# Fitting two helices to a greasy stripe

A long, exposed helix gives a binder little to sink into. The site on this target, baculoviral IAP repeat-containing protein 5 from Cyclophyllidea tapeworms, was a stripe of hydrophobic side chains edged with charges. The chemical problem was to cover the grease without stranding the polar groups beside it.

Target: MSEFATDDPITLLSGRLATFKNWPYMGAKDKCIPQALAEAGFYHRPDVSEDSVQCFLCQKILGGWNPDEDPMQEHISHCPDCAFVQLFEAHGGGYEKVSRKVAIEAECARFRASFSRIFEEEIKKHQVWFEENLEKLKEAVNSSLETGKWQSSSIPSTTRSTTKKRPAR

Starting binder: MKKTFKQLKEEAFEEAVERIAIEYIELLIAIGLGDKKKAKKTRKKAYKIMDEVVDKLKEKMLEQ

Predicted starting complex, target first:
């Protein structure tokens, strides 16, 4: 199942807000409160640390909050290239407050990021497999060459050089 | 005909896979042969195709 086919509640303000449990800054004068963090695109990641949050779009994790820090200003300063940040600065509001056209552009940016991540993960998985098995493959080839049991069958009946004519395609 | 954004994203995913299948295989081969220049060129081509699919997705979403 592709993650592209799954609606994720953290794309909604209400869904991000719902993730905040036991958040440490709830004072009347605190700026980094759950409402402000959710409006800045963050959801709570208590599995990382008590005060860790993550942007649903750019995936940046921020923690170590001072209660007088403004979540949106911290998001801007740490992640100026984030599509959520750029939407906020260009339109004076978050993802849910922008025009339909801009919201569609953000959805497309999220789609591209997700597809790119899957593509690179699959490439890396195959690279790791090759690296882990390269020495076994070399040993198998060397063993076959030493016993004379493995020879190219692509050249009919004539005496064969041990040098390959061309690499495999 | 009106499609959901979920349906359009599913279609875009399938299109992207179909269009980069050759580049994906060529990239694996280039990596396995240690051909860094070919791997870089092939990766760049795959991302260009990916961008074309995303542009098409955006157009379809705007039409809904």
């Amino acid at each position: 199942m592709s993650e592209f086919a799954t609606d994720d509640p953290i794309t909604l303000l209400s869904g991000r807000l719902a993730t905040f449990k036991n958040w440490p800054y709830m004072g009347a004068k605190d700026k980094c409160i759950p409402q402000a963090l959710a409006e800045a695109g963050f959801y709570h990641r208590p599995d990382v640390s008590e005060d860790s949050v993550q942007c649903f779009l750019c995936q940046k994790i921020l923690g170590g909050w001072n209660p007088d820090e403004d979540p949106m200003q911290e998001h801007i300063s740490h992640c100026p290239d984030c599509a959520f940040v750029q939407l906020f600065e260009a339109h004076g509001g978050g993802y849910e407050k922008v025009s339909r056209k801009v919201a569609i552009e953000a959805e497309c940016a999220r789609f591209r990021a997700s597809f790119s991540r899957i593509f690179e993960e699959e490439i890396k998985k195959h690279q790791v497999w090759f690296e882990e098995n390269l020495e076994k493959l070399k040993e198998a080839v060397n063993s076959s060459l030493e016993t004379g049991k493995w020879q190219s069958s692509s050249i009919p009946s004539t005496t064969r050089s041990t040098t390959k004519k061309r690499p495999a395609r | 005909m009106k499609k959901t954004f979920k349906q359009l994203k599913e279609e875009a995913f399938e299109e992207a896979v179909e269009r980069i299948a050759i580049e994906y295989i060529e990239l694996l081969i280039a990596i396995g042969l240690g051909d860094k220049k070919k791997a870089k060129k092939t990766r760049k081509k795959a991302y260009k195709i990916m961008d074309e699919v995303v542009d098409k997705l955006k157009e379809k979403m705007l039409e809904q």

The 64-residue minibinder laid two helices along the target's I104, F111, F115, F119 and I123. Every structure and outcome here was computed, and none was confirmed by experiment. Each trial modified the best design so far, called the reference, and was compared with it.

## Trial 1: F13L/L28D/K58R

On the binder's first helix, F13 touched the target's F4, F111 and F115, and L28 met I123 and H126. On the second, K58 lay against C108. Together, the mutations left predicted binding essentially unaltered and were dropped. L13 lost F4, D28 gave up I123 but hydrogen-bonded to H126 and Q127, and R58 added a salt bridge to E105. Polar gains may have offset hydrophobic losses.

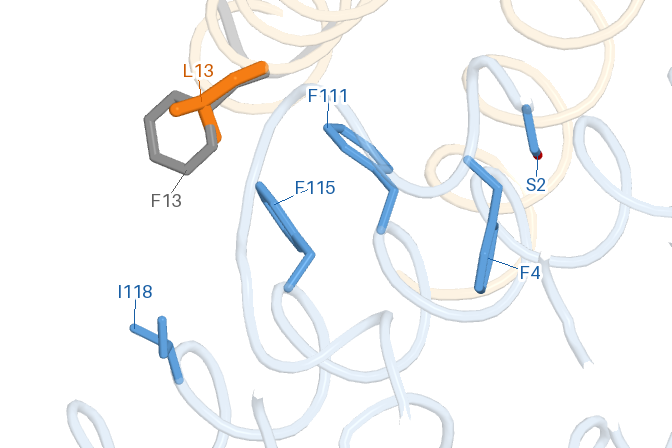
F13L near the target's F4, F111 and F115, with the old side chain gray, the new one orange and target residues blue. Here and below, any dashes link polar atoms that lie close in one sampled model; the text goes by what most predictions agree on, which may be fewer bonds.

## Trial 2: E10F

The binder's E10 rested on the target's A5. The computed effect of phenylalanine was neutral, so the reference stood. The ring met M1 instead, at a chain end that probably offered little firm surface.

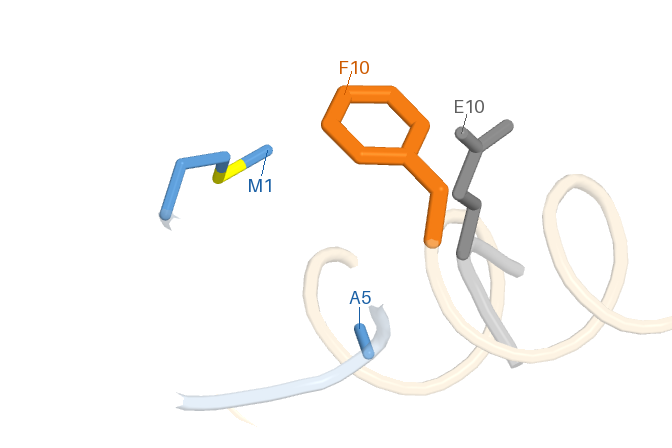
E10F with the target's M1 and A5.

## Trial 3: K9I

The binder's K9 formed a salt bridge with the target's E107 and touched F111. With isoleucine, predicted affinity roughly matched the reference, and lysine stayed. I9 hardly reached either partner, suggesting that the bridge contributed little overall.

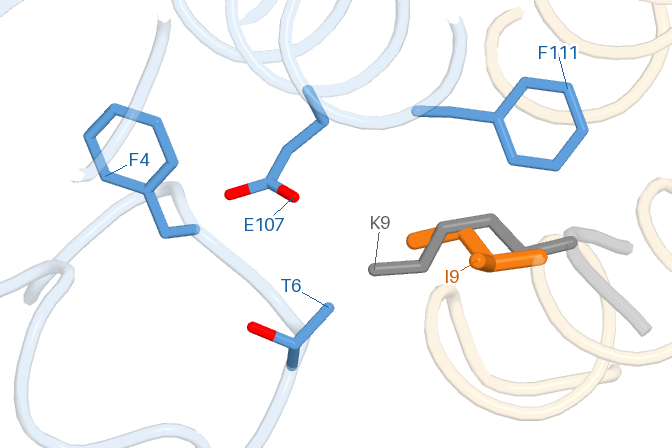
K9I with the target's E107 and F111.

## Trial 4: F13L

This time the binder's F13, amid the target's F4, F111 and F115, was changed alone. The modelled grip held about steady, and the mutation was not kept. Leucine retained F111 and F115, so the contact with F4 looked dispensable.

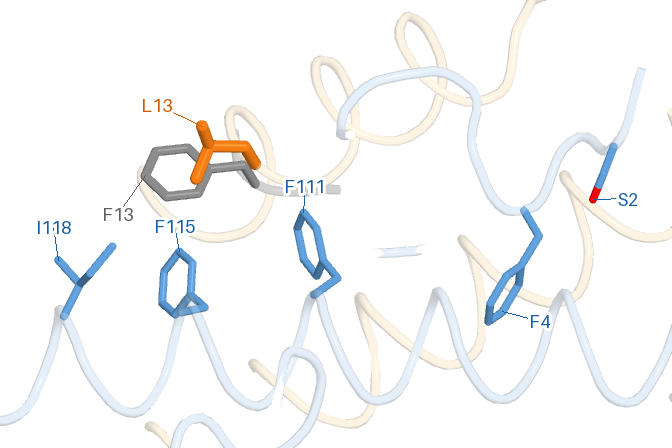
F13L beside the target's F4, F111 and F115.

## Trial 5: A12T/A46L/L57K

The binder's A12 sat against the target's F111, A46 against F119, and L57 against C108 and F111. The trio produced far weaker predicted binding and was discarded. The model could not place the binder reliably. Crowding at the alanine sites or a charge on the greasy stripe could each have been responsible.

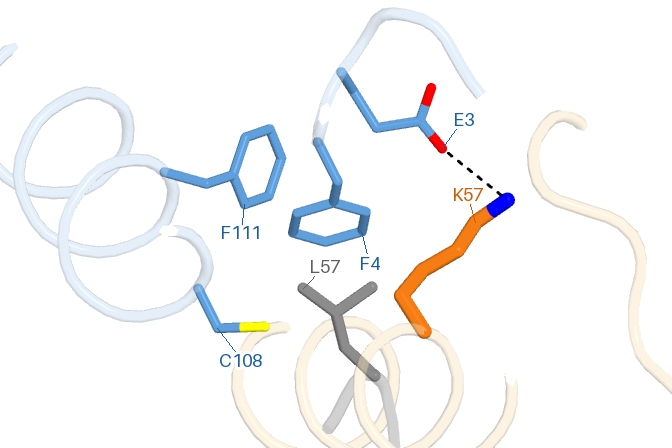
L57K with the target's C108 and F111.

## Trial 6: K6Y

The binder's K6 only grazed the target's A5. Tyrosine was computed to be neutral, leaving the reference in place. It merely brushed D7, apparently too peripheral for a ring to help.

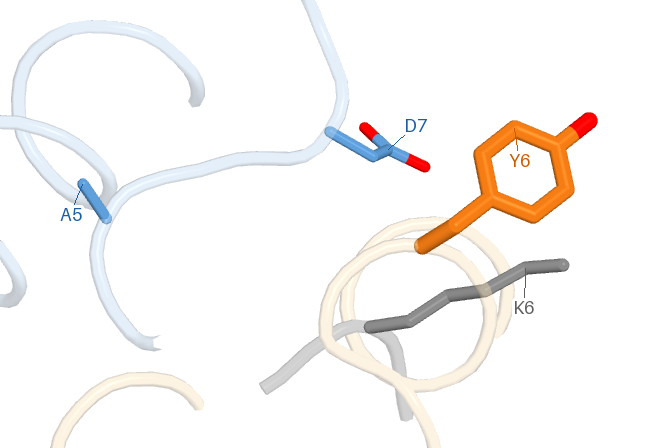
K6Y near the target's A5 and D7.

## Trial 7: V54T

On the second helix, the binder's V54 nestled among the target's C108, F111 and R112. Threonine increased predicted affinity, and this design became the reference. T54 kept C108 and R112 but lost F111, while the binder's F5 gained contact with F4 and its R43 nestled against E120. Threonine keeps valine's branched shape but swaps a methyl for a hydroxyl, which may suit the stripe's polar edge, although no new hydrogen bond appeared there.

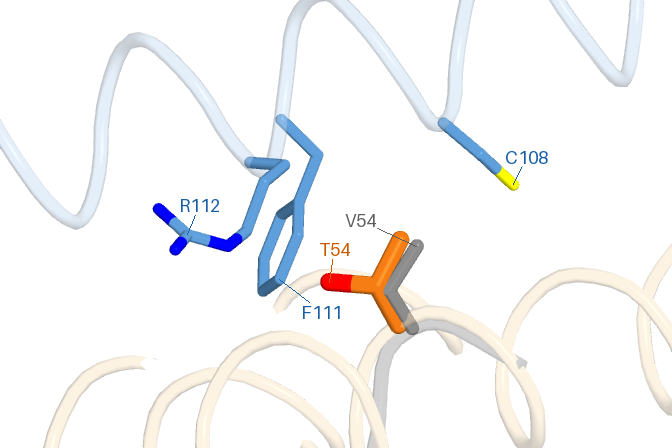
V54T among the target's C108, F111 and R112.

## Trial 8: A12H/L28V/L57V

The binder's A12 touched the target's F111, L28 met I123 and H126, and L57 covered C108 and F111. The altered binder was predicted to grip about as well and was set aside. H12 and V57 had no lasting contacts, and V28 kept only H126. A new backbone hydrogen bond between the binder's F5 and the target's E3 may have compensated.

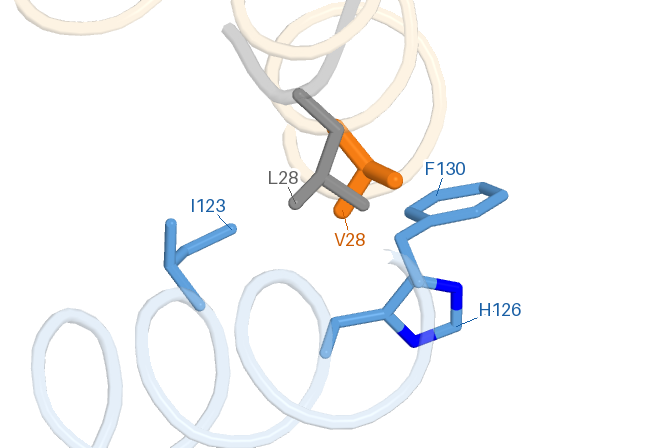
L28V with the target's I123, H126 and F130.

## Trial 9: F5L/K6N/L28Y

The binder's F5 contacted the target's E3, F4 and I104, K6 skimmed D7, and L28 lay on I123 and H126. The combination weakened predicted binding and was rejected. L5 only grazed F4, N6 found no stable partner, and Y28 lost I123. Thinner hydrophobic cover at both ends was a plausible cause, but no mutation could be singled out.

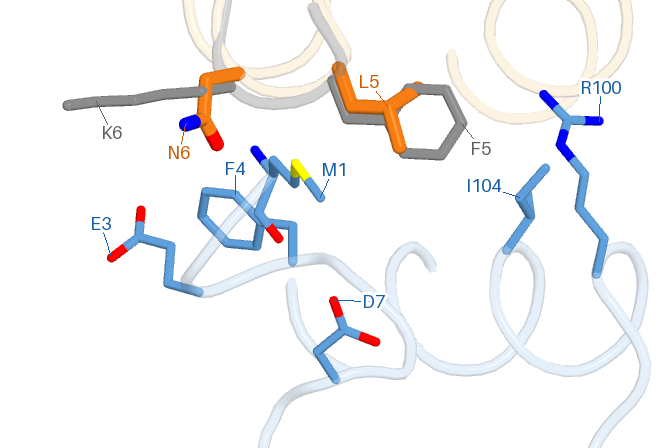
F5L/K6N near the target's E3, F4, D7 and I104.

## Trial 10: L27M

The binder's L27 spanned the target's F119 and I123. The computed effect of methionine was unfavorable, so leucine remained. M27 reached the same pair, though the binder's R43 lost its close packing with E120. A more flexible chain may have cost more to immobilize without covering anything new.

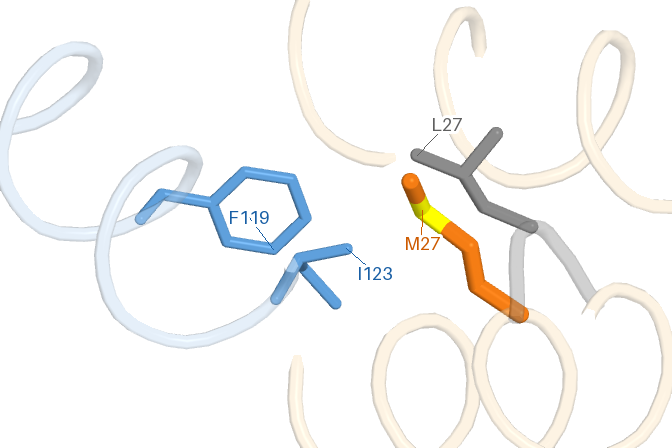
L27M against the target's F119 and I123.

## Trial 11: Y47F/M50E/L57I

The binder's Y47 touched the target's S116 and F119 and hydrogen-bonded to E120 and, through a backbone bond, R112. M50 contacted R112, F115, S116 and F119, and L57 met C108 and F111. Predicted affinity fell far below the reference, which was retained. No dependable arrangement of the complex emerged. Burying glutamate against two aromatic rings was a likely problem, but the missing tyrosine hydroxyl or the reshaped position 57 could also have contributed.

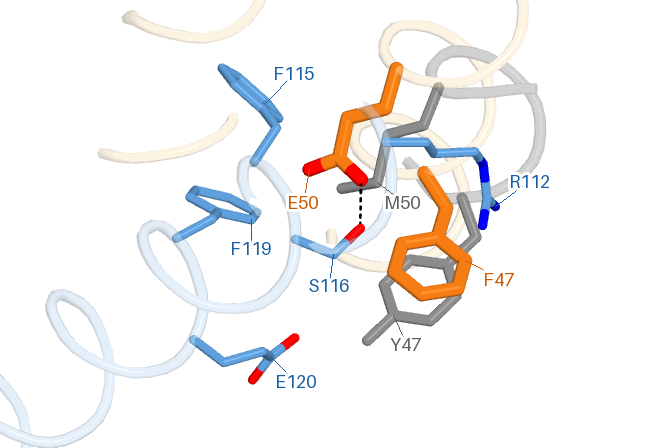
Y47F/M50E with the target's R112, F115, S116, F119 and E120.

## Trial 12: L28M

Here the binder's L28, lying on the target's I123 and H126, was changed alone. Methionine loosened the modelled grip and was dropped. It kept both partners, and small shifts elsewhere gave no clear explanation for the decline.

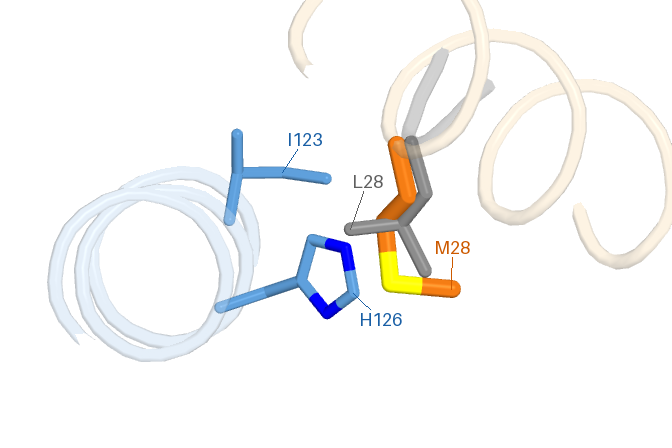
L28M beside the target's I123 and H126, with the old binder laid onto the new pose.

## Trial 13: F13W/M61L/L62E

The binder's F13 rested on the target's F111 and F115. Near the end of the second helix, M61 touched I104, and L62 touched K101 and I104. The set produced tighter predicted binding and became the reference. W13 kept both phenylalanines and reached S114 and I118. L61 held I104 and made a backbone hydrogen bond to R100, while E62 retained only I104. Tryptophan's broader ring offered an attractive explanation, but none of the three was tested alone.

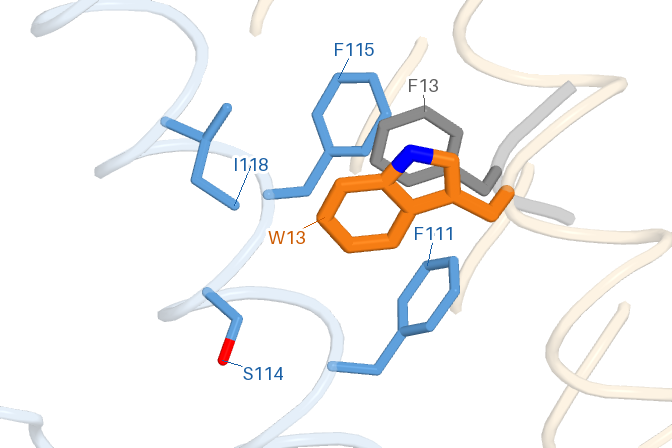
F13W with the target's F111, S114, F115 and I118.

## Trial 14: L28I

The binder's L28 still met the target's I123 and H126. Isoleucine was neutral in the prediction and was not adopted. It preserved both contacts, suggesting that either branched isomer fitted this edge.

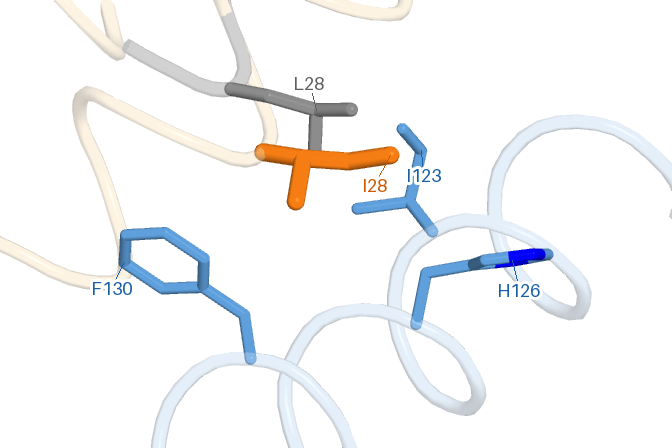
L28I near the target's I123, H126 and F130.

## Trial 15: A16L

The binder's A16 sat against the target's F115. With leucine, predicted affinity decreased, so alanine stayed. L16 touched F111 as well as F115, but the added bulk probably crowded an already close fit.

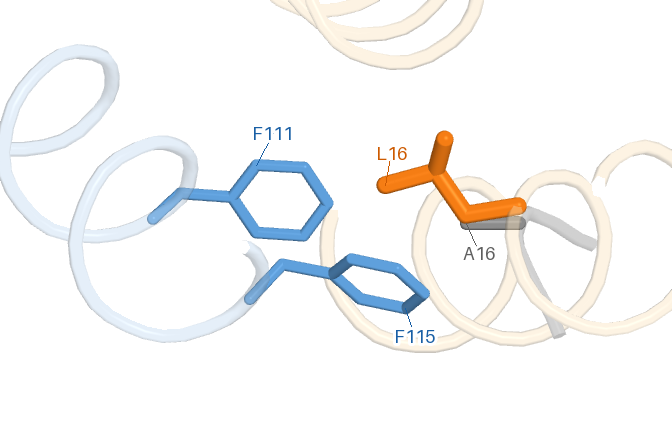
A16L against the target's F111 and F115.

## Trial 16: W13L/A16F/K58E

The binder's W13 covered the target's F111, S114, F115 and I118, A16 met F115, and K58 touched C108. These mutations loosened the predicted grip and were discarded. L13 and F16 touched only F115, and the binder's V17 and I20 lost that ring, perhaps because F16 propped the helices apart. E58 also sat near the like-charged E105, so the blame could not be divided.

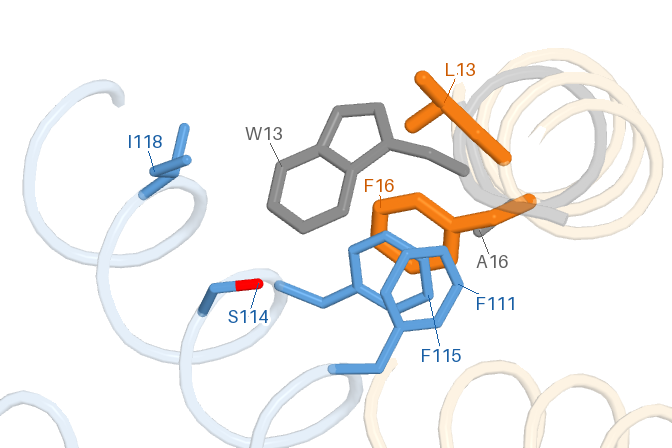
W13L/A16F with the target's F111, S114, F115 and I118.

## What the target wants

The best design came from trial 13 and carried F13W/V54T/M61L/L62E. It was predicted to bind far better than the start, with a confidently modelled interface.

Final binder: MKKTFKQLKEEAWEEAVERIAIEYIELLIAIGLGDKKKAKKTRKKAYKIMDEVTDKLKEKLEEQ

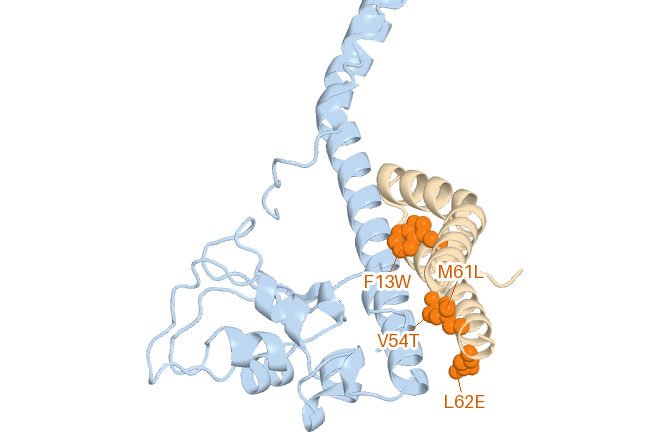
The final complex, with the target pale blue, the binder pale orange and side chains that differ from the start as orange spheres.

The predictions favored close hydrophobic cover of the target's F111, F115, F119 and I123. On the binder's first helix, that meant a small alanine at 16, leucine at 27, and leucine or isoleucine at 28, with V17, I20 and Y24 completing the surface. Tryptophan at 13 was favored as part of a set with L61 and E62.

On the second helix, threonine at 54 gave the only predicted gain from a single mutation. A46, Y47, M50 and L57 lined the stripe, flanked by salt bridges from the binder's R43 and D51 to the target's E120 and R112, neither tested directly.

The predictions argued against bulk at 16, methionine at 27 or 28 and, less certainly, charges at 50 or 57. Extra hydrophobic surface at the peripheral positions 6, 9 and 10 brought no computed benefit.